User: How can a binder grip a helical surface where greasy leucine and methionine side chains lie among asparagines and charged groups? It has to cover the former without stranding the latter. The target is a bacterial four-helix bundle protein, and the design is a 77-residue minibinder.

Target sequence: MYSLKWHKNLSEEKWFNRSRGQQVLMIANELNRAKNHIVTGRTDSVNECYERAFELTDLTSSDPKWRGKLKELRRFREVLAMQYTAEKKDIRMNTLLYIHLIRLSAEASRLLFPAKTIPK

Starting binder: SKILEKILFKLAVIIMKLNQILNEVEEEAEEIERRGELATIPGRIRSEILEIIIKILFYIIDKLNKIYYKVEDKAFQ

Predicted starting complex, target first:
Amino acid sequence: MYSLKWHKNLSEEKWFNRSRGQQVLMIANELNRAKNHIVTGRTDSVNECYERAFELTDLTSSDPKWRGKLKELRRFREVLAMQYTAEKKDIRMNTLLYIHLIRLSAEASRLLFPAKTIPK
Amino acid sequence: SKILEKILFKLAVIIMKLNQILNEVEEEAEEIERRGELATIPGRIRSEILEIIIKILFYIIDKLNKIYYKVEDKAFQ
């Protein structure tokens, strides 16, 4: 449907064959890259990361696996758009986007946010 | 291929865990500054150590992201 700027060879078939966790991790990596570029002052690279994240998010929203969480994906996209259009990129908002995205997938959450709030 | 997709997934997890460590170290460095601990010799020493660690982590993560991007490109060809 969309003409992809960054993921030109990515088909819906290849993307939809990935698990929800794999899809979430690839989007989240762009948010991590964006944070590091904010820290180093690489503004053009920050914008590229968010543009890549939009493309993957829009593909993910088209995937039937996400019908039960489509509202959450659309809200994530709305907040990402606010961050993308902001004059000054807020690292704390980037972290919030990252955490909320990871929590949309139980697989990703278990890998990155262990369930045990244990000992120290 | 399925092999490339598995490598991409594992690489993504590794990169994300390293970024978690980087965020924790960055937060600790900011806390030292926020508490005024740079006014003390122990605080300055710890801050310098954390800055070295941050630089090393940036370098490693940057290199792994370049590999991640190359694998991503091949996986979707």
């Amino acid at each position: 449907m969309y003409s992809l700027k960054w993921h030109k060879n990515l088909s819906e078939e290849k993307w939809f064959n990935r698990s929800r966790g794999q899809q979430v991790l690839m989007i989240a990596n762009e948010l991590n890259r964006a944070k590091n570029h904010i820290v180093t002052g690489r503004t053009d690279s920050v914008n590229e990361c968010y543009e890549r994240a939009f493309e993957l998010t829009d593909l993910t929203s088209s995937d039937p696996k996400w019908r039960g969480k489509l509202k959450e994906l659309r809200r994530f996209r709305e907040v990402l758009a606010m961050q993308y259009t902001a004059e000054k990129k807020d690292i704390r908002m980037n972290t919030l986007l990252y955490i909320h995205l990871i929590r949309l997938s139980a697989e990703a959450s278990r890998l990155l946010f262990p369930a045990k709030t244990i000992p120290k | 291929s399925k092999i490339l997709e598995k490598i991409l997934f594992k690489l993504a997890v590794i990169i994300m865990k390293l970024n978690q460590i980087l965020n924790e170290v960055e937060e600790e460095a900011e806390e030292i500054e926020r508490r005024g601990e740079l006014a003390t010799i122990p605080g300055r020493i710890r801050s310098e150590i954390l800055e070295i660690i941050i630089k090393i982590l940036f370098y490693i993560i940057d290199k792994l992201n370049k590999i991640y991007y190359k694998v991503e490109d091949k996986a979707f060809q």

Model: We can compare variants, each against the baseline, meaning the best design so far. All structures and binding outcomes here are computational estimates, with no measurement behind them.

User: Trial 1 is Leu22→Asn, in the binder's first helix. What happens?

Model: Leu22 only grazes the target's Lys35 and Asn36. Computed binding goes down sharply. Asn22 makes no lasting contact, and the binder's distant Phe76 leaves target Trp15. Such light contact hardly explains the drop; leucine may support the binder's own helix, which asparagine does less well.

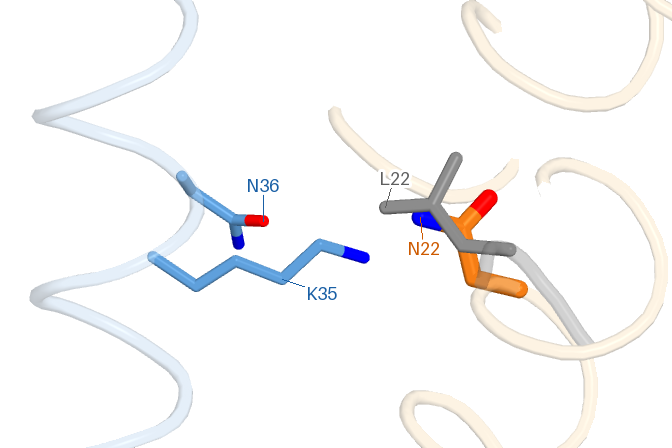
Leu22→Asn near target Lys35 and Asn36, with the old side chain gray, the new one orange and target residues blue. The close-ups each come from a single predicted structure, whose polar contacts are dashed; some don't hold up in repeat predictions, and the text doesn't count them.

User: And trial 2, Tyr68→Val in the second helix?

Model: Tyr68 rests against target Asn29. The variant ranks far worse. Its placement on the target is too uncertain to read contacts from, but a short, branched valine may neither fill the ring's space nor suit the helix.

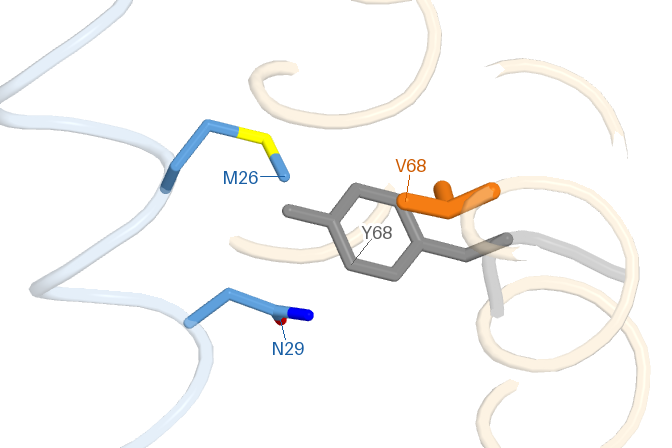
Tyr68→Val with target Met26 and Asn29.

User: Trial 3 changes the binder's tail, Gln77→Asn.

Model: Gln77 hydrogen-bonds through its backbone to target Lys14. Predicted affinity falls. Asn77 instead touches and hydrogen-bonds to target Asn9, while binder Tyr69 gains contact with target Glu30. The new attachment is perhaps worth less than the one it replaces.

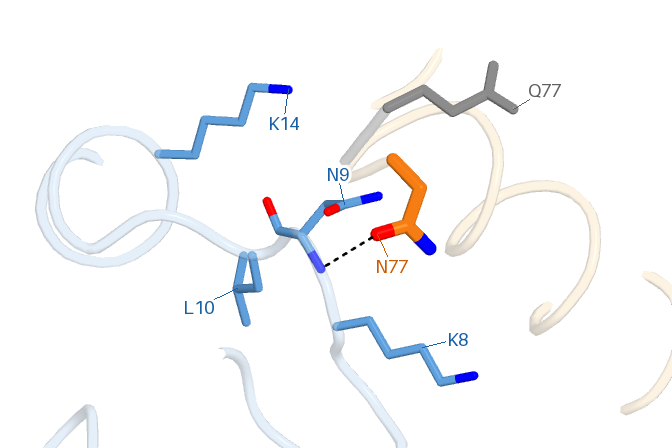
Gln77→Asn with target Lys8, Asn9, Leu10 and Lys14.

User: What about Lys17→Leu with Asn23→Asp in trial 4?

Model: On the first helix, Lys17 brushes target Leu111 and Leu112, and Asn23 hydrogen-bonds to target Lys35. The pair is predicted to destabilize the complex. Leu17 just reaches Leu112, and Asp23 forms a salt bridge with Lys35. That looks favorable, so the contacts leave the result unexplained.

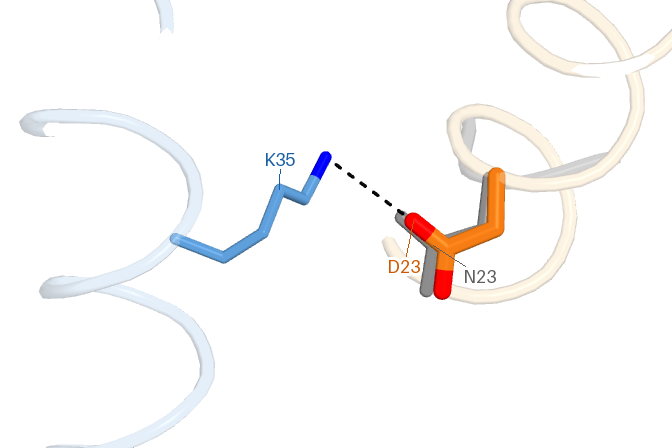
Asn23→Asp with target Lys35.

User: Trial 5 combines Phe9→Lys and Glu26→Gln, both in the first helix.

Model: Phe9 covers target Gln22, Leu25 and Leu111, and Glu26 forms a salt bridge with target Lys35. Computed binding goes down. Lys9 retains only Gln22, Gln26 offers Lys35 a neutral hydrogen bond, and binder Leu8 and Glu72 leave target Met26. Reduced hydrophobic cover and the missing charge pair could each contribute.

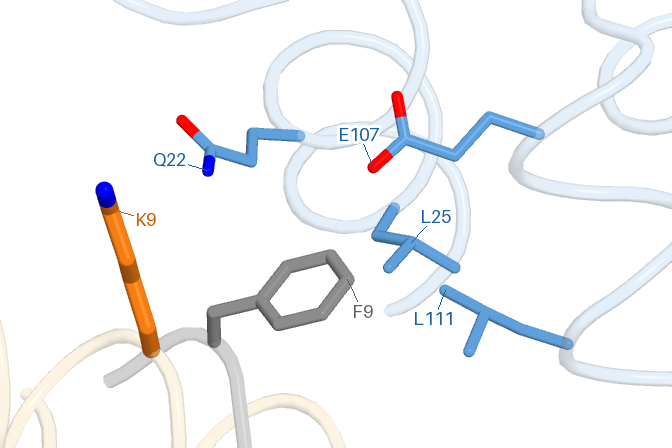
Phe9→Lys with target Gln22, Leu25, Glu107 and Leu111.

User: How does trial 6 fare, with Phe9→Tyr and Phe76→Met?

Model: Phe9 has the contacts just described. Phe76, ending the second helix, lies against target Leu10, Trp15, Arg18 and Met26, its backbone bonded to Lys14. This design ranks worse. Tyr9 trades target Leu111 for a hydrogen bond to Glu107, and Met76 keeps only Leu10 and Arg18. Both positions lose packing, which probably outweighs the added bond.

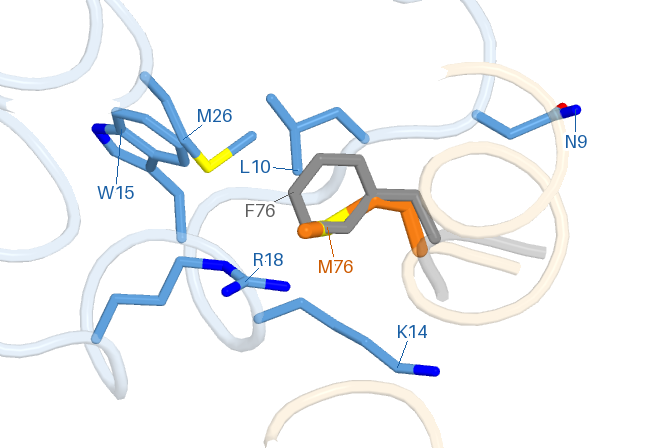
Phe76→Met with target Leu10, Lys14, Trp15, Arg18 and Met26.

User: Trial 7 pairs Glu5→Gln with Ile61→Val.

Model: Glu5, early in the first helix, leans on target Arg18 in a salt bridge; Ile61, in the second, skims target Asn36. Predicted affinity is about unchanged, and the baseline stays. Gln5 hydrogen-bonds to Arg18, and Val61 still skims Asn36. That bond, plus gains such as binder Met16 meeting target Tyr98, may offset the lost charge.

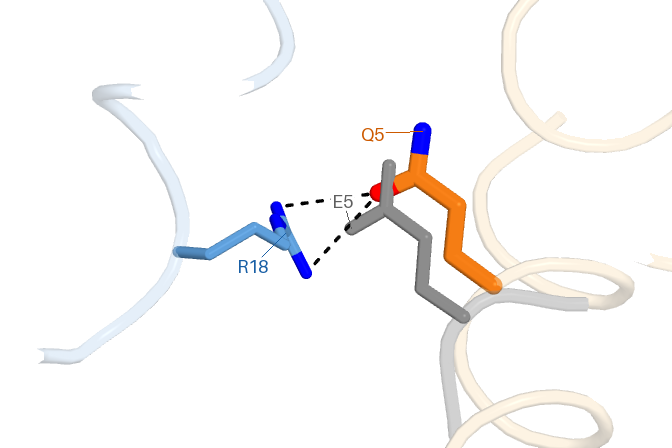
Glu5→Gln with target Arg18.

User: What does Phe58→Leu do in trial 8?

Model: Phe58, on the second helix, spans target Asn36, Val39 and Thr40. Predicted affinity rises, and this becomes the baseline. Leu58 contacts only Asn36, while binder Phe76 gains packing against target Lys14. The smaller footprint does not explain the gain, though leucine may fit beside Asn36 more comfortably than a rigid ring.

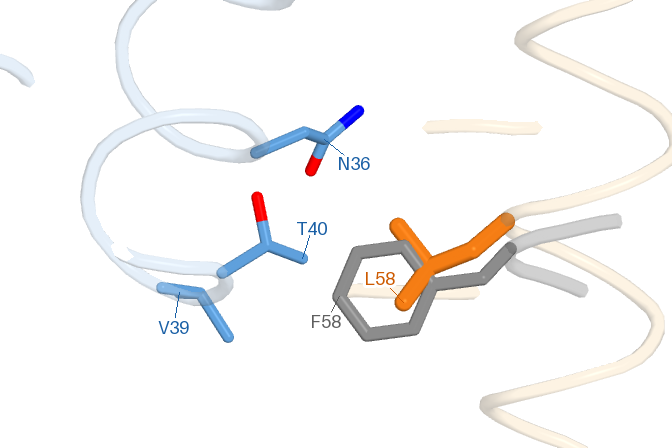
Phe58→Leu with target Asn36, Val39 and Thr40.

User: Trial 9 makes Met16→Glu and Phe76→Trp.

Model: Met16, midway along the first helix, sits among target Leu25, Ala28, Asn29, Tyr98 and Leu112. Phe76 now touches target Leu10, Lys14 and Met26. Together the mutations are predicted to stabilize the complex, and both are carried forward.

Glu16 still meets Leu25, Tyr98 and Leu112, and hydrogen-bonds to target Asn32 and Tyr98. Trp76 covers target Asn9, Leu10 and Lys14, keeping the backbone bond. Binder Asp62 gains a salt bridge to target Arg42, and binder Asn65 switches its hydrogen bond from target Asn29 to Arg33. The broader ring may suit the target's loop, and hydrogen bonds may repay glutamate's loss of water, but neither mutation can be credited alone.

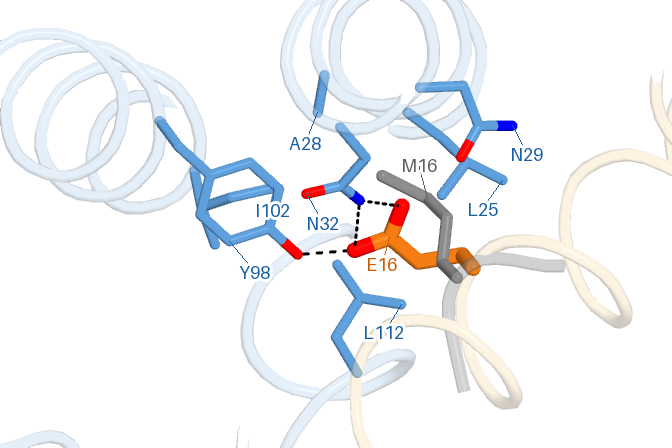
Met16→Glu with target Leu25, Ala28, Asn29, Asn32, Tyr98 and Leu112.

User: And Ala12→Glu with Glu16→Asn, in trial 10?

Model: Ala12, a helical turn from Glu16, touches target Leu25 and bonds through its backbone to Asn29; Glu16 sits as just described. Computed binding holds roughly level, so neither is kept. Glu12 meets target Met26 and pairs with Arg18, which loses its salt bridge to binder Glu5. Asn16 hydrogen-bonds to target Asn29, Asn32, Tyr98 and the Leu25 backbone. With the binder's Asp62 bridge also gone, gains and losses seem to cancel.

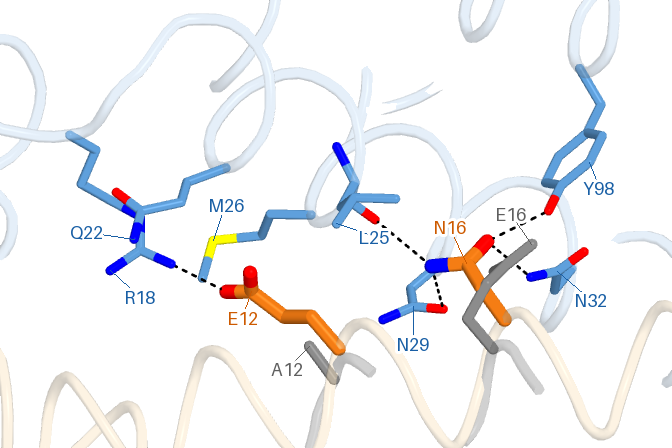
Glu16→Asn and Ala12→Glu with target Arg18, Leu25, Met26, Asn29, Asn32 and Tyr98.

User: Trial 11 brings Phe9→Ile and Glu72→Leu.

Model: Phe9 lies on target Gln22 and Leu25. Glu72, on the second helix, hydrogen-bonds to target His7 and pairs with Arg52. Predicted affinity falls steeply. No reliable bound arrangement emerges, so blaming the lost ring or the lost charge would be conjecture.

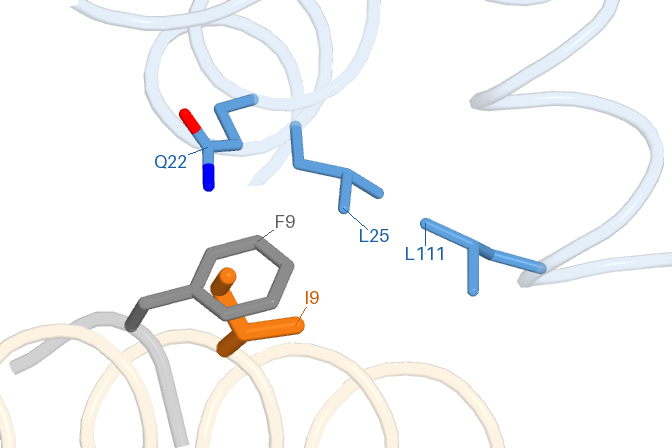
Phe9→Ile with target Gln22, Leu25 and Leu111.

User: What follows from Ala12→Thr and Leu58→Ile in trial 12?

Model: Ala12 contacts target Leu25 and Asn29, and Leu58 target Asn36. The variant ranks worse. Thr12 keeps Leu25 without the bond to Asn29, Ile58 shifts to target Thr40, and binder Asp62 loses its salt bridge. Both new side chains branch next to the backbone, which may fit these helical positions poorly.

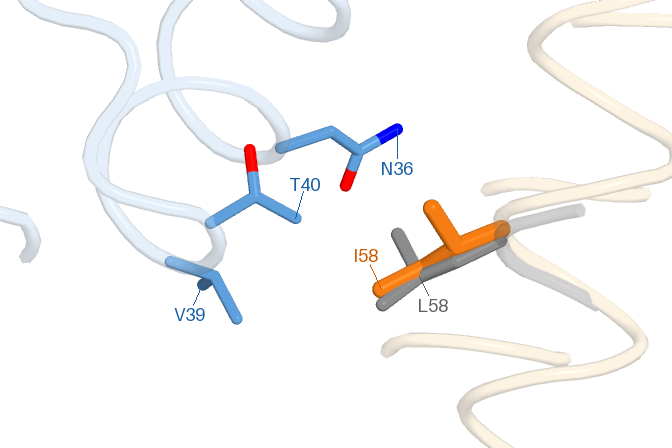
Leu58→Ile with target Asn36, Val39 and Thr40.

User: Trial 13 is Leu58→Gly plus Tyr69→Phe.

Model: Leu58 rests on target Asn36. Tyr69, further along the second helix, lies against target Glu30, Arg33 and Arg52 and hydrogen-bonds to Glu30. Computed binding goes down a long way. Gly58 has no stable contact, and Phe69 keeps only Arg33. The hydroxyl may hold the ring in place, but glycine could also loosen the helix.

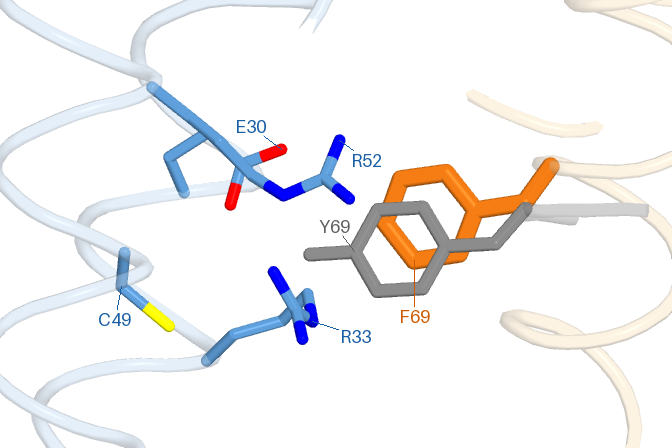
Tyr69→Phe with target Glu30, Arg33, Cys49 and Arg52.

User: What about Tyr69→Lys alone, in trial 14?

Model: Tyr69 starts in that same cluster of charged target residues. The mutation is predicted to destabilize the complex greatly. Lys69 puts a positive charge near target Arg52, and binder Asp62 loses its bridge to target Arg42. Repulsion probably compounds the loss of the ring and its hydrogen bond.

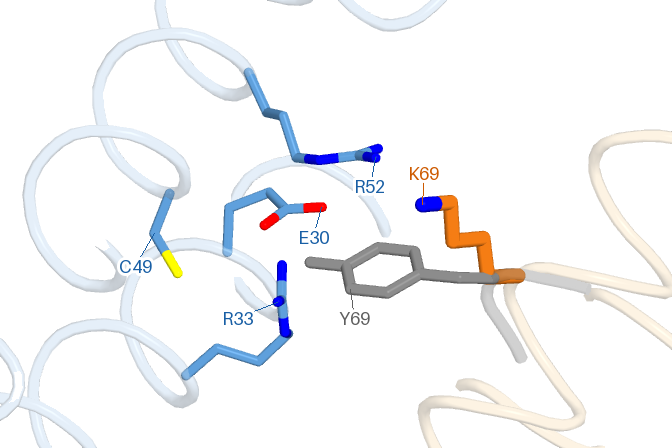
Tyr69→Lys with target Glu30, Arg33, Cys49 and Arg52.

User: Trial 15 combines Leu22→Ala and Tyr69→Phe.

Model: Leu22 brushes target Lys35 and Asn36, while Tyr69 spans target Glu30, Arg33 and Arg52. This ranks far worse. Ala22 makes no persistent contact, Phe69 again holds only Arg33, and binder Asn19 and Leu58 both let go of Asn36. Either mutation could be responsible, since each position has proved sensitive by itself.

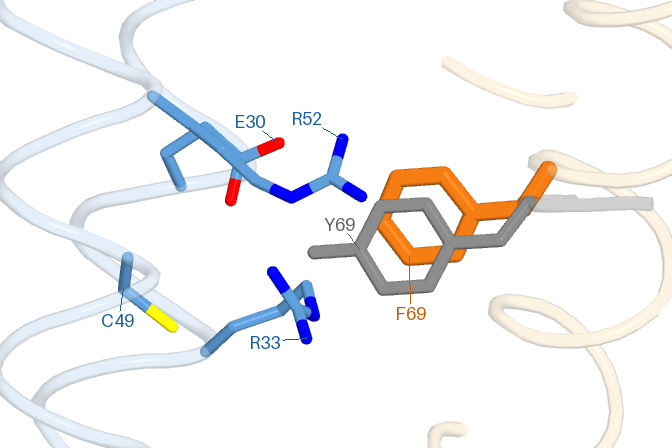
Tyr69→Phe beside target Glu30, Arg33, Cys49 and Arg52.

User: And trial 16, Tyr69→Ala with Ala75→Leu?

Model: Tyr69 has the same partners, and Ala75, late in the second helix, grazes target Lys14. Predicted affinity falls sharply. Ala69 has no lasting hold on the target, and Leu75 only brushes target Arg18. Removing the tyrosine is the likelier cause, although this pair does not isolate it.

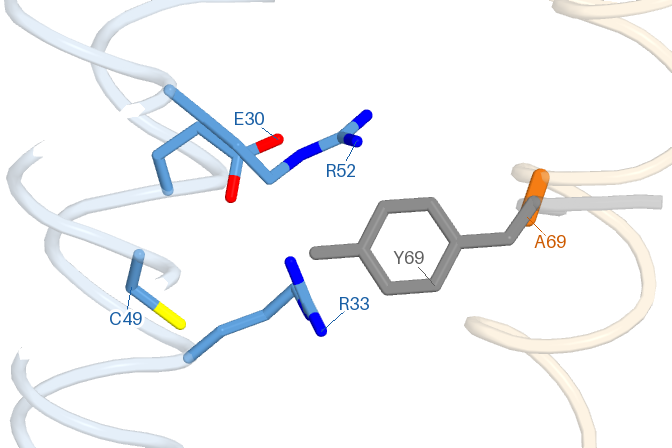
Tyr69→Ala with target Glu30, Arg33, Cys49 and Arg52.

User: Trial 17 makes Ala12→Leu and Glu16→Met.

Model: Ala12 contacts target Leu25 and Asn29. Glu16 lies against target Leu25, Tyr98 and Leu112, hydrogen-bonding to Asn32 and Tyr98. Computed binding goes up, and both mutations enter the baseline.

Leu12 spreads over target Leu25, Met26 and Asn29, while the restored Met16 meets target Leu25, Ala28, Tyr98 and Leu112. Binder Asn65 bonds to Asn29 again and Tyr69 adds a bond to target Arg33, though binder Glu72 loses its salt bridge. A continuous hydrophobic cover around Leu25 plausibly outweighs the lost polar bonds, but each mutation's share is unknown.

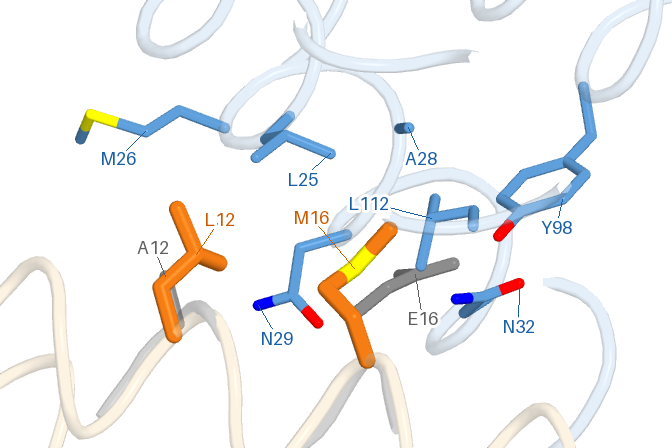
Glu16→Met and Ala12→Leu with target Leu25, Met26, Ala28, Asn29, Tyr98 and Leu112.

User: How about Glu26→Lys with Trp76→Gln, in trial 18?

Model: Glu26 pairs with target Lys35, and Trp76 covers target Asn9, Leu10 and Lys14. The design ranks worse. Lys26 loses the salt bridge and merely skims target Asn36 and Val39. Gln76 retains Asn9, Leu10 and the backbone bond but stops packing against Lys14. Charge reversal and the smaller side chain may both cost something.

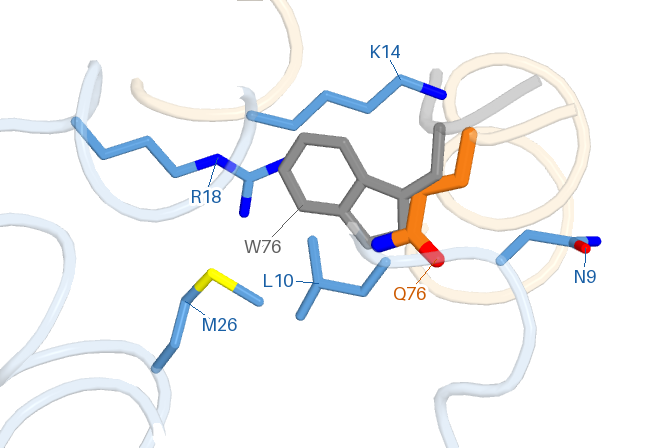
Trp76→Gln with target Asn9, Leu10, Lys14, Arg18 and Met26.

User: Trial 19 is Gln20→Ile, in the first helix.

Model: Gln20 touches target Leu112 and hydrogen-bonds to its backbone. Predicted affinity hardly moves, and the baseline keeps glutamine. Ile20 settles against target Phe113 instead, apparently exchanging a polar contact for a hydrophobic one of similar value.

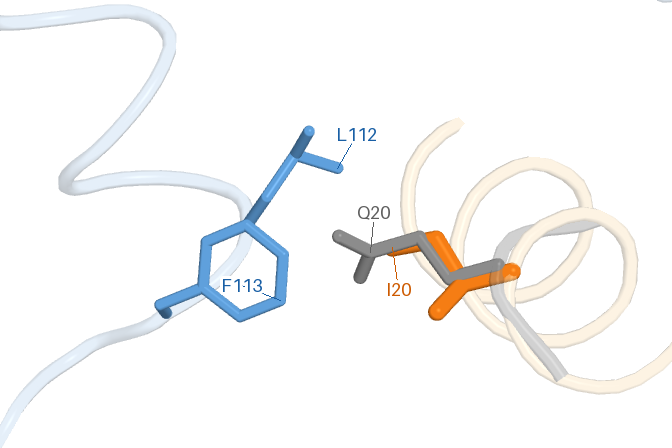
Gln20→Ile with target Leu112 and Phe113.

User: Which design ranks best overall?

Model: The one from trial 17, which ranks far better than the start and has a confidently predicted interface. It carries Ala12→Leu, Phe58→Leu and Phe76→Trp, with position 16 back at methionine.

Its sequence: SKILEKILFKLLVIIMKLNQILNEVEEEAEEIERRGELATIPGRIRSEILEIIIKILLYIIDKLNKIYYKVEDKAWQ

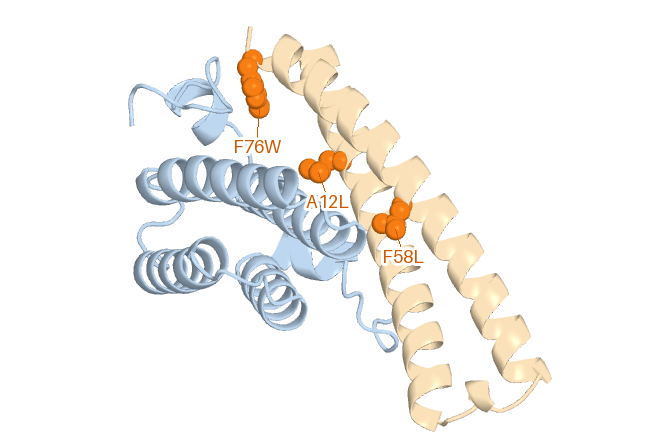
The whole final complex, with the target pale blue, the binder pale orange and side chains that differ from the start as orange spheres.

User: What does this target want from a binder?

Model: On the binder's first helix, the predictions favor hydrophobic Phe9, Leu12 and Met16 gathered around target Leu25. Position 16 can also accommodate polar side chains that find hydrogen bonds, at least alongside other mutations. Polar partners flank this patch: binder Glu5 for target Arg18, binder Asn19 for target Asn36, and binder Asn23 and Glu26 for target Lys35. Positions 5 and 20 appear to allow some variation.

On the second helix, they favor Tyr69, whose ring and hydroxyl suit target Glu30, Arg33 and Arg52; every variant lacking it ranks far worse. Leucine is preferred at 58, against target Asn36, and a large aromatic at 76, by target Leu10 and Lys14, though the evidence at 76 comes from paired mutations. Binder Asp62 and Asn65 add polar links to target Arg42 and Asn29.

The predictions argue against lysine facing the target's positive charges, as at binder positions 69 and probably 26, and against replacing Phe9, although it is never changed alone. They also favor keeping the binder's Leu22 and Tyr68, whose replacement is costly despite their modest contact with the target.